The target is a TerB family tellurite resistance protein from Rhodocyclales, possibly a single domain of it.

Target sequence: MRSYPDDSTEAVARVVSLAMLVDGGLDPAETALVARSGMIEQLGLSPDGFDRVVQDFCHDLLQCSAHWSAGRLSLSPEVVEQLLGEIHQPAQRVRLLRTMLEIVAADGRVTQAEAALLSHAMRRWGDDLEH

Starting binder: KRKEELKSLMKSFAEFINDEEAYDELKKVFGDVDEDEDEEDFFKKMDDPDLIFFLTHLFLILADKIEEAKDEEDKAEIKEVMAEIRRLVADLPQ

In silico complex, binder last:
């Protein structure tokens, strides 16, 4: 799993990609929804820039022994912590939490994997957001 | 135990949002909501993933209210409720 500079556009885009993968493993419907919603532009990303980060993330997952089964992604907590740990700015953390809720709400159902991601982000980021 | 914690949280949260705003946010999370349904029945319908999603949504509403707050006392009160939300999320199974 490559490292991006803290609070970089790439680090932010990879967290968005994580939320999409947890929900459905980069289903074309989810990818199209994210592209249409304007959330990528709100994060300061071009469509080509986001697509490159998604491709790089998928390649890194294959090398990190990530578990792919039946279109479902299973990541170690250490990988999730690395990705969330690259985001330090409170404004970015709030924006990303909001983006995660929008992705989770896209199909109207909250899965155990999505809830685990939200809970992890609340533990990692929420303390800084209170101050 | 969980029921009483959620009830206390909703009372504290309601100090920072009016009934119209509360209704609108609930519609975003769950679609149409029965306005005559009490809090106890409402929370009985949520499994743990639903509740984590709901609590995260409330947390972000309060983050917006901090930016609207006019003095440090109001901000501190909002932050106390946000900390309570985080504690409730941490207590839920993942």
């Amino acid at each position: 799993m490559r490292s991006y500079p803290d609070d970089s556009t790439e680090a932010v885009a990879r967290v968005v990609s994580l939320a999409m993968l947890v929900d459905g493993g980069l289903d074309p419907a989810e990818t199209a929804l994210v592209a249409r919603s304007g959330m990528i532009e709100q994060l300061g990303l071009s469509p080509d820039g986001f697509d490159r980060v998604v491709q790089d993330f998928c390649h890194d997952l294959l090398q990190c022994s990530a578990h792919w089964s039946a279109g479902r992604l299973s990541l170690s907590p250490e990988v999730v912590e690395q990705l969330l740990g690259e985001i330090h700015q409170p404004a970015q953390r709030v924006r990303l939490l909001r983006t995660m809720l929008e992705i989770v709400a896209a199909d109207g159902r909250v899965t155990q994997a999505e809830a685990a991601l939200l809970s992890h982000a609340m533990r990692r980021w929420g303390d800084d957001l209170e101050h | 135990k969980r029921k009483e914690e959620l009830k206390s949280l909703m009372k504290s949260f309601a100090e920072f949002i009016n009934d119209e705003e509360a209704y609108d946010e609930l519609k975003k999370v769950f679609g149409d909501v029965d306005e005559d349904e009490d809090e106890e029945d409402f929370f009985k319908k949520m499994d743990d993933p639903d509740l984590i999603f709901f609590l995260t949504h409330l947390f972000l509403i309060l983050a917006d209210k901090i930016e609207e707050a006019k003095d440090e006392e109001d901000k501190a009160e909002i932050k106390e409720v946000m900390a309570e939300i985080r504690r409730l999320v941490a207590d839920l199974p993942q």

All structures and outcomes here are computed predictions, not laboratory measurements.

## Step 1: positions 50, 60, 82, 94

Problem: What does D50→N/L60→R/M82→Y/Q94→L do to the starting binder?

Solution: It underperforms badly in silico and is dropped. No reliable pose emerges. Binder L60, in helix 4, originally rests against target L97, R98 and L101, where arginine might meet both nonpolar surface and a like charge, though any of the four mutations could be responsible.

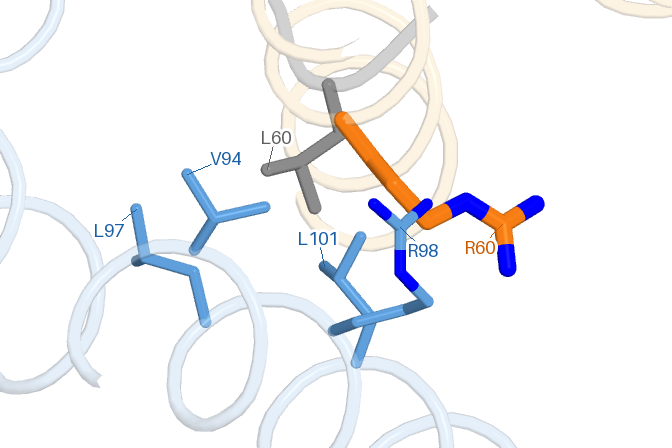
L60→R overlaid on the earlier pose near target L97, R98 and L101, with the old side chain gray, the new orange and target residues blue. Each close-up shows one of several predicted models, with close polar atoms joined by dashes; some don't hold up in repeat predictions, and the text doesn't count them.

## Step 2: position 53

Problem: How does F53→A in helix 4 fare?

Solution: It ties in silico, so the start remains the incumbent. Phenylalanine covers target L101, V104, A105, V110 and L118, while alanine reaches only V110. New contacts from binder F59 and M82 may compensate.

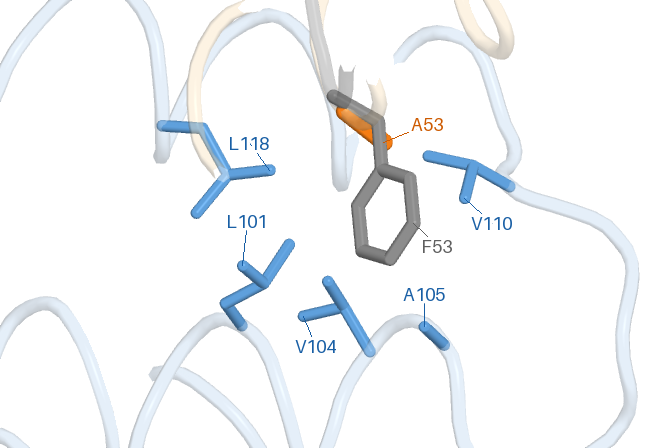
F53→A beside target L101, V104, A105, V110 and L118.

## Step 3: position 63

Problem: What comes of A63→Y, further along helix 4?

Solution: The variant outperforms the start in silico and becomes the incumbent. Alanine has no lasting contact, whereas tyrosine reaches target V94 and L129. Its ring probably helps by covering nonpolar surface beyond a methyl group's reach.

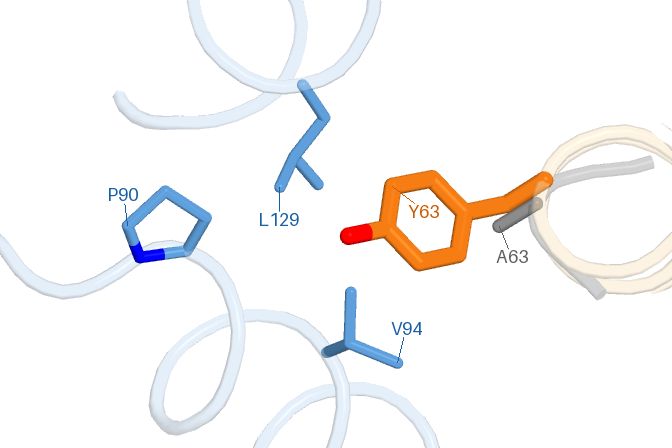
A63→Y near target V94 and L129.

## Step 4: positions 53, 60, 93, 94

Problem: What follows from four aromatic mutations, F53→W/L60→F/P93→F/Q94→F?

Solution: In silico, the set underperforms by a wide margin and is discarded. Binder W53 gains a hydrogen bond to target L101's backbone but loses V104 and L118, while F60 keeps leucine's partners. In the binder's tail, F93 settles against target Q112 and A116, but F94 forfeits glutamine's hydrogen bonds to Q112 and S119. Those losses may outweigh the gains.

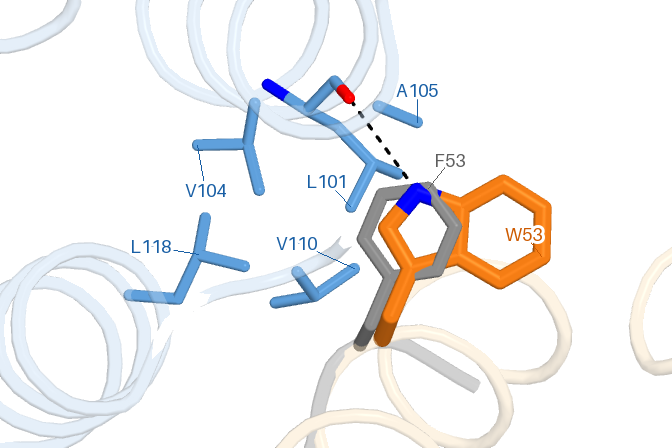
F53→W among target L101, V104, A105, V110 and L118.

## Step 5: positions 56, 66

Problem: How does helix 4 respond to T56→F/I66→L?

Solution: The pair underperforms in silico and is not kept. Binder F56 adds target L97 and L118 to threonine's L101 and M122, and L66 newly touches target E130. Meanwhile, binder F53 loses target L118 and F59 loses L129, so the added bulk may displace neighbors.

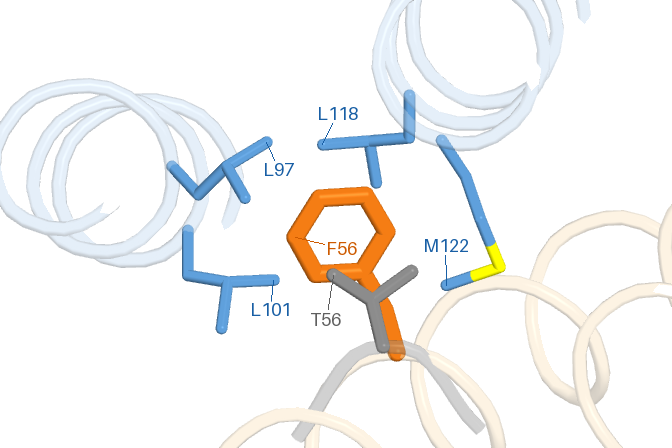
T56→F facing target L97, L101, L118 and M122.

## Step 6: positions 49, 56, 79, 89

Problem: Where does P49→M/T56→L/K79→H/V89→S lead?

Solution: It heavily underperforms the incumbent in silico and is set aside. Binder M49 retains proline's contacts with target V110, T111, Q112 and A115, and L56 adds L97 and L118. In helix 5, H79 hydrogen-bonds to target E130's backbone, while S89 trades S119 for M122. These contacts do not explain the decline.

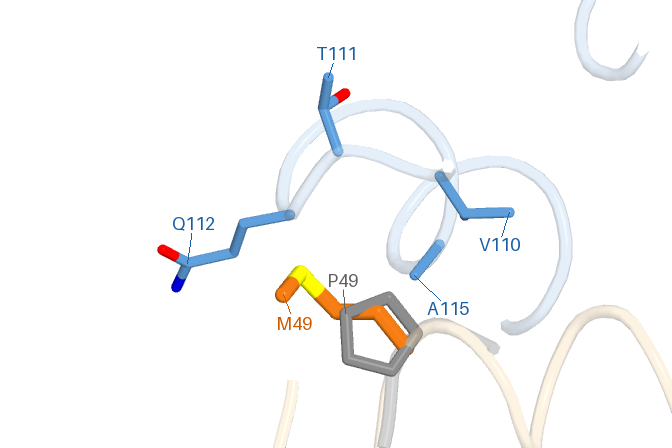
P49→M beside target V110, T111, Q112 and A115.

## Step 7: positions 18, 59

Problem: What is the effect of N18→S/F59→W?

Solution: This pair outperforms in silico, and both mutations carry forward. Binder loop position 18 has no steady contact before or after. In helix 4, W59 keeps phenylalanine's target partners M122, G126 and L129 and adds a hydrogen bond to E130. Tryptophan's ring NH makes it the likelier contributor, although it is not tested alone.

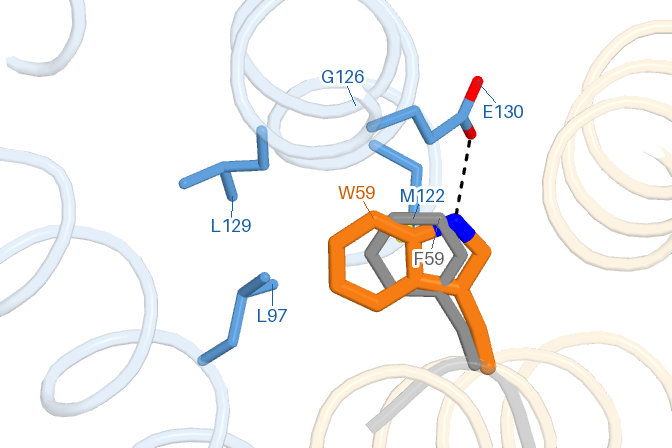
F59→W near target M122, G126, L129 and E130.

## Step 8: positions 53, 59, 63, 83

Problem: How does F53→Y/W59→L/Y63→F/A83→V compare?

Solution: The incumbent stays, as the variant greatly underperforms in silico. Binder L59 retains only target M122, and F63 loses L129. Y53 exchanges target L118 for A105, while position 83 still only grazes E130. Uncovering target L129 and losing the E130 hydrogen bond are plausible costs.

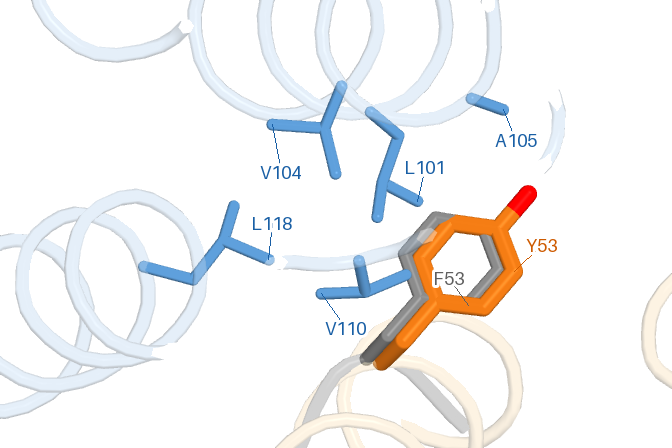
F53→Y beside target L101, V104, A105, V110 and L118.

## Step 9: positions 49, 59, 63, 79

Problem: What happens with P49→G/W59→K/Y63→E/K79→H?

Solution: It underperforms sharply in silico and is rejected. Binder G49 gives up most of proline's packing, and H79 leaves target E130. K59 holds only target M122, and E63 only V94. Charged side chains seem poor substitutes for rings on this largely nonpolar patch, but their effect is not isolated.

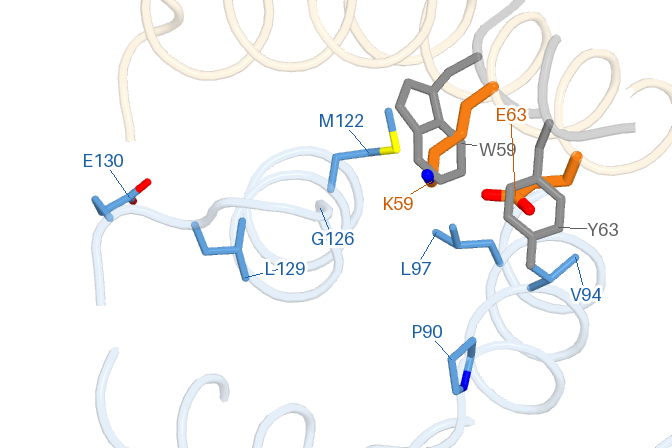
W59→K/Y63→E near target V94, M122, L129 and E130.

## Step 10: positions 53, 63, 64, 86

Problem: What does F53→Y/Y63→R/D64→E/R86→S bring?

Solution: The result underperforms severely in silico and goes no further. The pose shifts, with binder Y53 hydrogen-bonding to target E102 and R63 keeping tyrosine's partners. E64 loses aspartate's salt bridge to target R98, and S86 loses arginine's bridges to D127 and E130. Those charge pairs may help hold the binder in register.

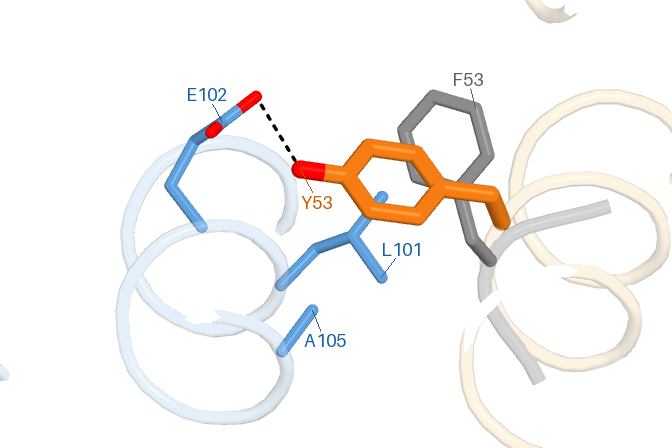
F53→Y near target L101, E102 and A105, with the old binder overlaid on the new pose.

## Step 11: position 44

Problem: Does K44→A in helix 3 matter?

Solution: It matches the incumbent in silico and is not adopted. Neither side chain makes a steady contact, which fits a position away from the interface.

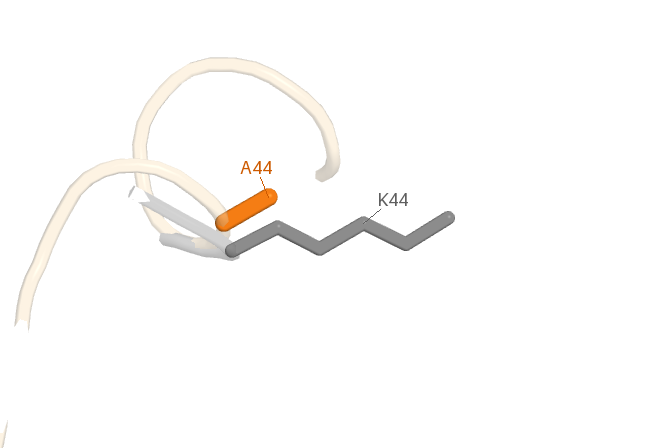
K44→A, with no target residue close enough to draw.

## Step 12: positions 63, 94

Problem: How does Y63→A/Q94→N turn out?

Solution: It underperforms in silico, leaving the incumbent in place. Binder A63 loses target V94 and only brushes L129. Binder N94 preserves the hydrogen bond to target S119 but not the backbone bond to Q112. Step 3 points to the missing tyrosine as the likelier cause.

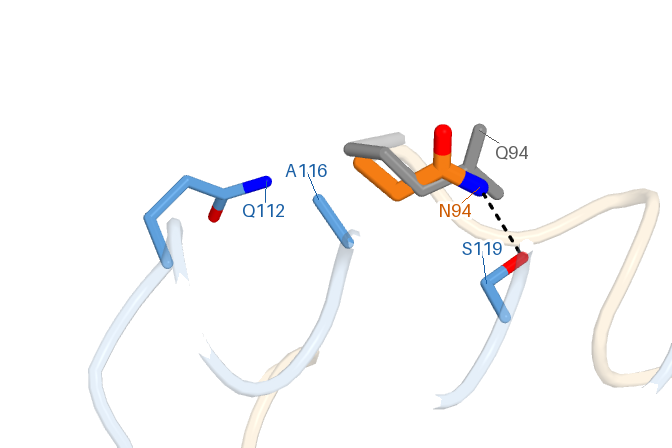
Q94→N near target Q112, A116 and S119.

## Step 13: positions 52, 53, 64, 79

Problem: What results from I52→N/F53→E/D64→F/K79→H?

Solution: Far underperforming in silico, this variant is abandoned. It has no dependable pose. Binder positions 52 and 53 turn polar where they previously met nonpolar target residues such as A115 and L118, and F64 cannot form a salt bridge with target R98. Either change could contribute.

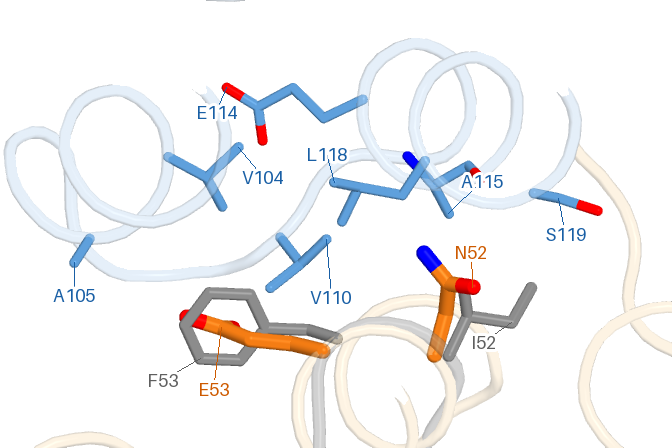
I52→N/F53→E overlaid on the earlier pose near target V104, V110, A115 and L118.

## Step 14: position 56

Problem: What does T56→F do alone?

Solution: It draws level in silico, and the incumbent is unchanged. The ring again adds target L97 and L118, but binder W59 loses packing against target E130, and binder Q94 against A116 and S119. Gains and losses may cancel.

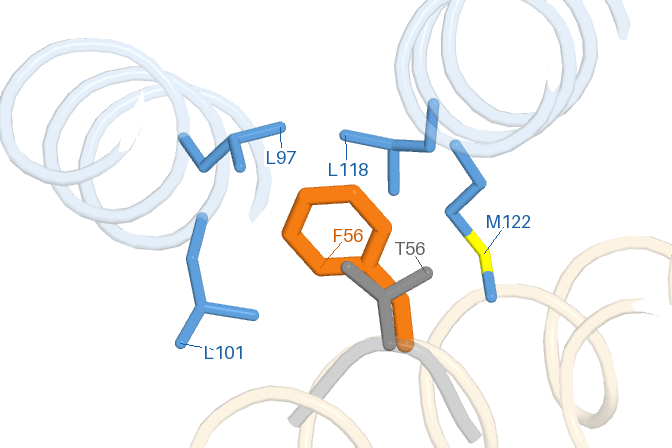
T56→F among target L97, L101, L118 and M122.

## Step 15: positions 50, 52, 53, 59

Problem: How does D50→K/I52→G/F53→A/W59→Q perform?

Solution: It underperforms drastically in silico and is left behind. Its pose is uncertain. The mutations reverse binder D50's charge, previously paired with target R109, and strip three hydrophobic side chains from helix 4. F53→A is tolerated in step 2, suggesting that the other mutations or their combination are responsible.

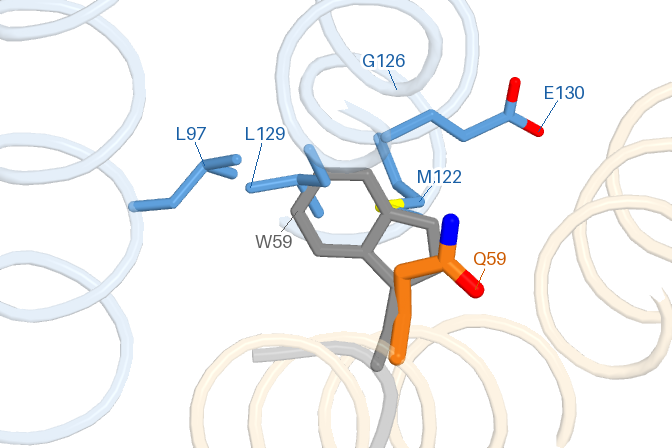
W59→Q near target M122, G126, L129 and E130.

## Step 16: positions 24, 52, 53, 56

Problem: What comes of D24→E/I52→T/F53→L/T56→F?

Solution: Together they outperform in silico, giving a new incumbent. Binder position 24, in helix 2, stays off the interface, and T52 keeps target A115. L53 adds target A105 to phenylalanine's partners, while F56 adds L97 and L118. Since T56→F alone only ties, smaller neighbors may accommodate its ring better, but no single mutation can be credited.

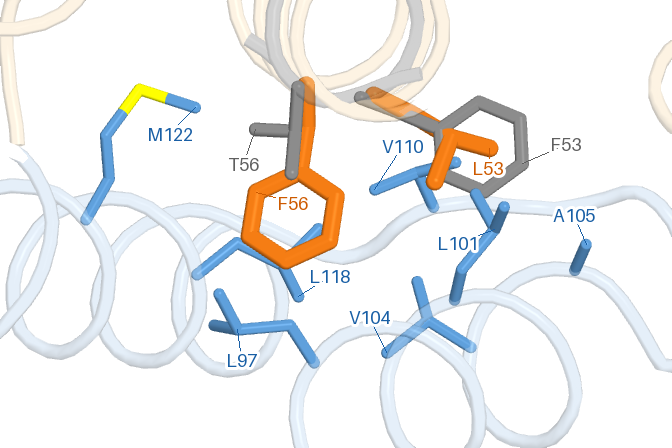
F53→L/T56→F against target L97, L101, A105, L118 and M122.

## Step 17: positions 64, 83

Problem: What changes with D64→N/A83→G?

Solution: The pair performs comparably in silico and is not retained. Binder N64 replaces the salt bridge to target R98 with a hydrogen bond, which appears sufficient. Position 83 remains at the fringe of target E130.

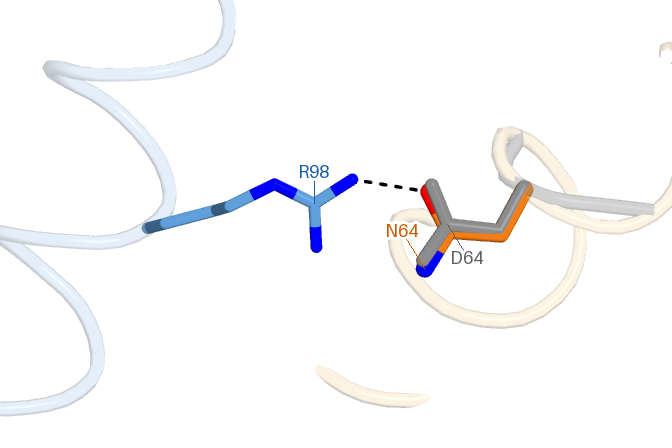
D64→N beside target R98.

## Step 18: position 52

Problem: What is the consequence of T52→G?

Solution: Glycine underperforms in silico, so threonine stays. Binder position 52 loses target A115, as does nearby P49. Removing the side chain probably leaves a gap and may loosen helix 4.

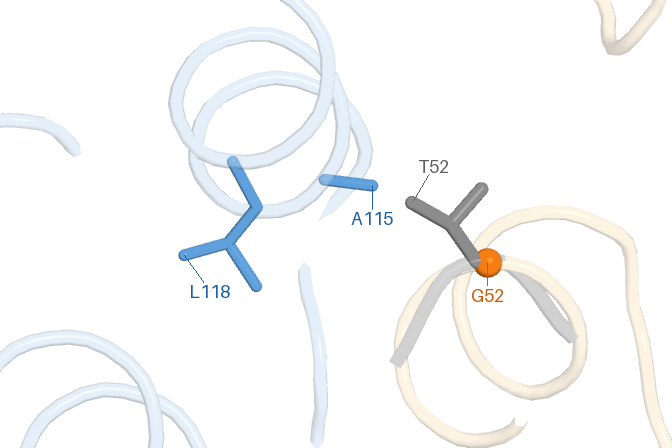
T52→G near target A115 and L118.

## Step 19: positions 86, 89

Problem: How does helix 5 take R86→F/V89→Q?

Solution: The variant underperforms by a large margin in silico and is not carried forward. Binder F86 touches target M122 and R123 but loses both salt bridges to D127 and E130, and Q89 loses S119. As in step 10, the missing positive charge is a likely factor, though never isolated.

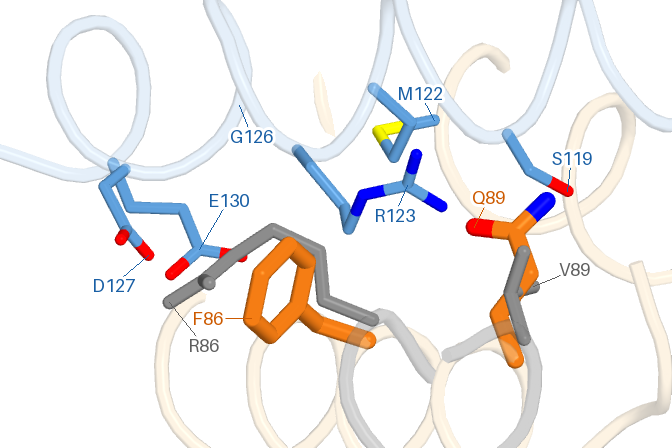
R86→F/V89→Q near target S119, M122, D127 and E130.

## The resulting binder

The best design comes from step 16 and far outperforms the start in silico, with a confidently predicted interface. It carries N18→S/D24→E/I52→T/F53→L/T56→F/F59→W/A63→Y.

Final binder: KRKEELKSLMKSFAEFISDEEAYEELKKVFGDVDEDEDEEDFFKKMDDPDLTLFLFHLWLILYDKIEEAKDEEDKAEIKEVMAEIRRLVADLPQ

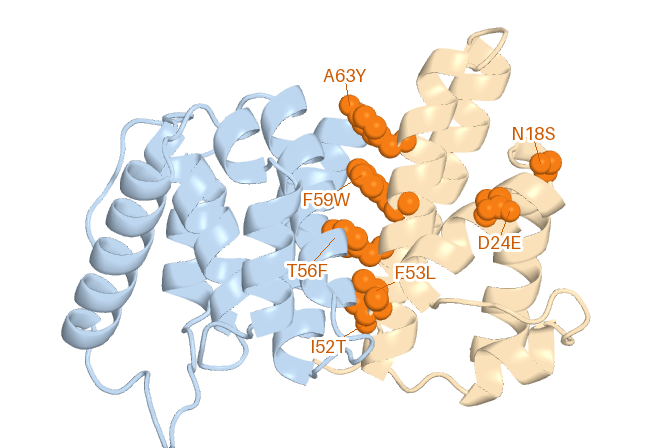
The final complex, with the target pale blue, the binder pale orange and mutated side chains as orange spheres.

## What this target wants

The predictions favor a mostly nonpolar face on binder helix 4. Y63 covers target V94 and L129 and is the one gain shown in isolation. W59 spans target M122 to E130, offering both a broad ring and a hydrogen bond. L53 and F56, favored within a set that includes T52, join L60 around target L101. P49 and a side chain at 52 cover target A115.

Around this face, the predictions favor polar partners: binder R86 for target D127 and E130, aspartate or asparagine at 64 for target R98, and binder Q94 for target Q112 and S119.

They argue against glycine at 52 and, less directly, against charges at 53, 59, 60 or 63, smaller residues at 59 or 63, and loss of R86. Extra bulk alone is no assurance of stronger predicted binding.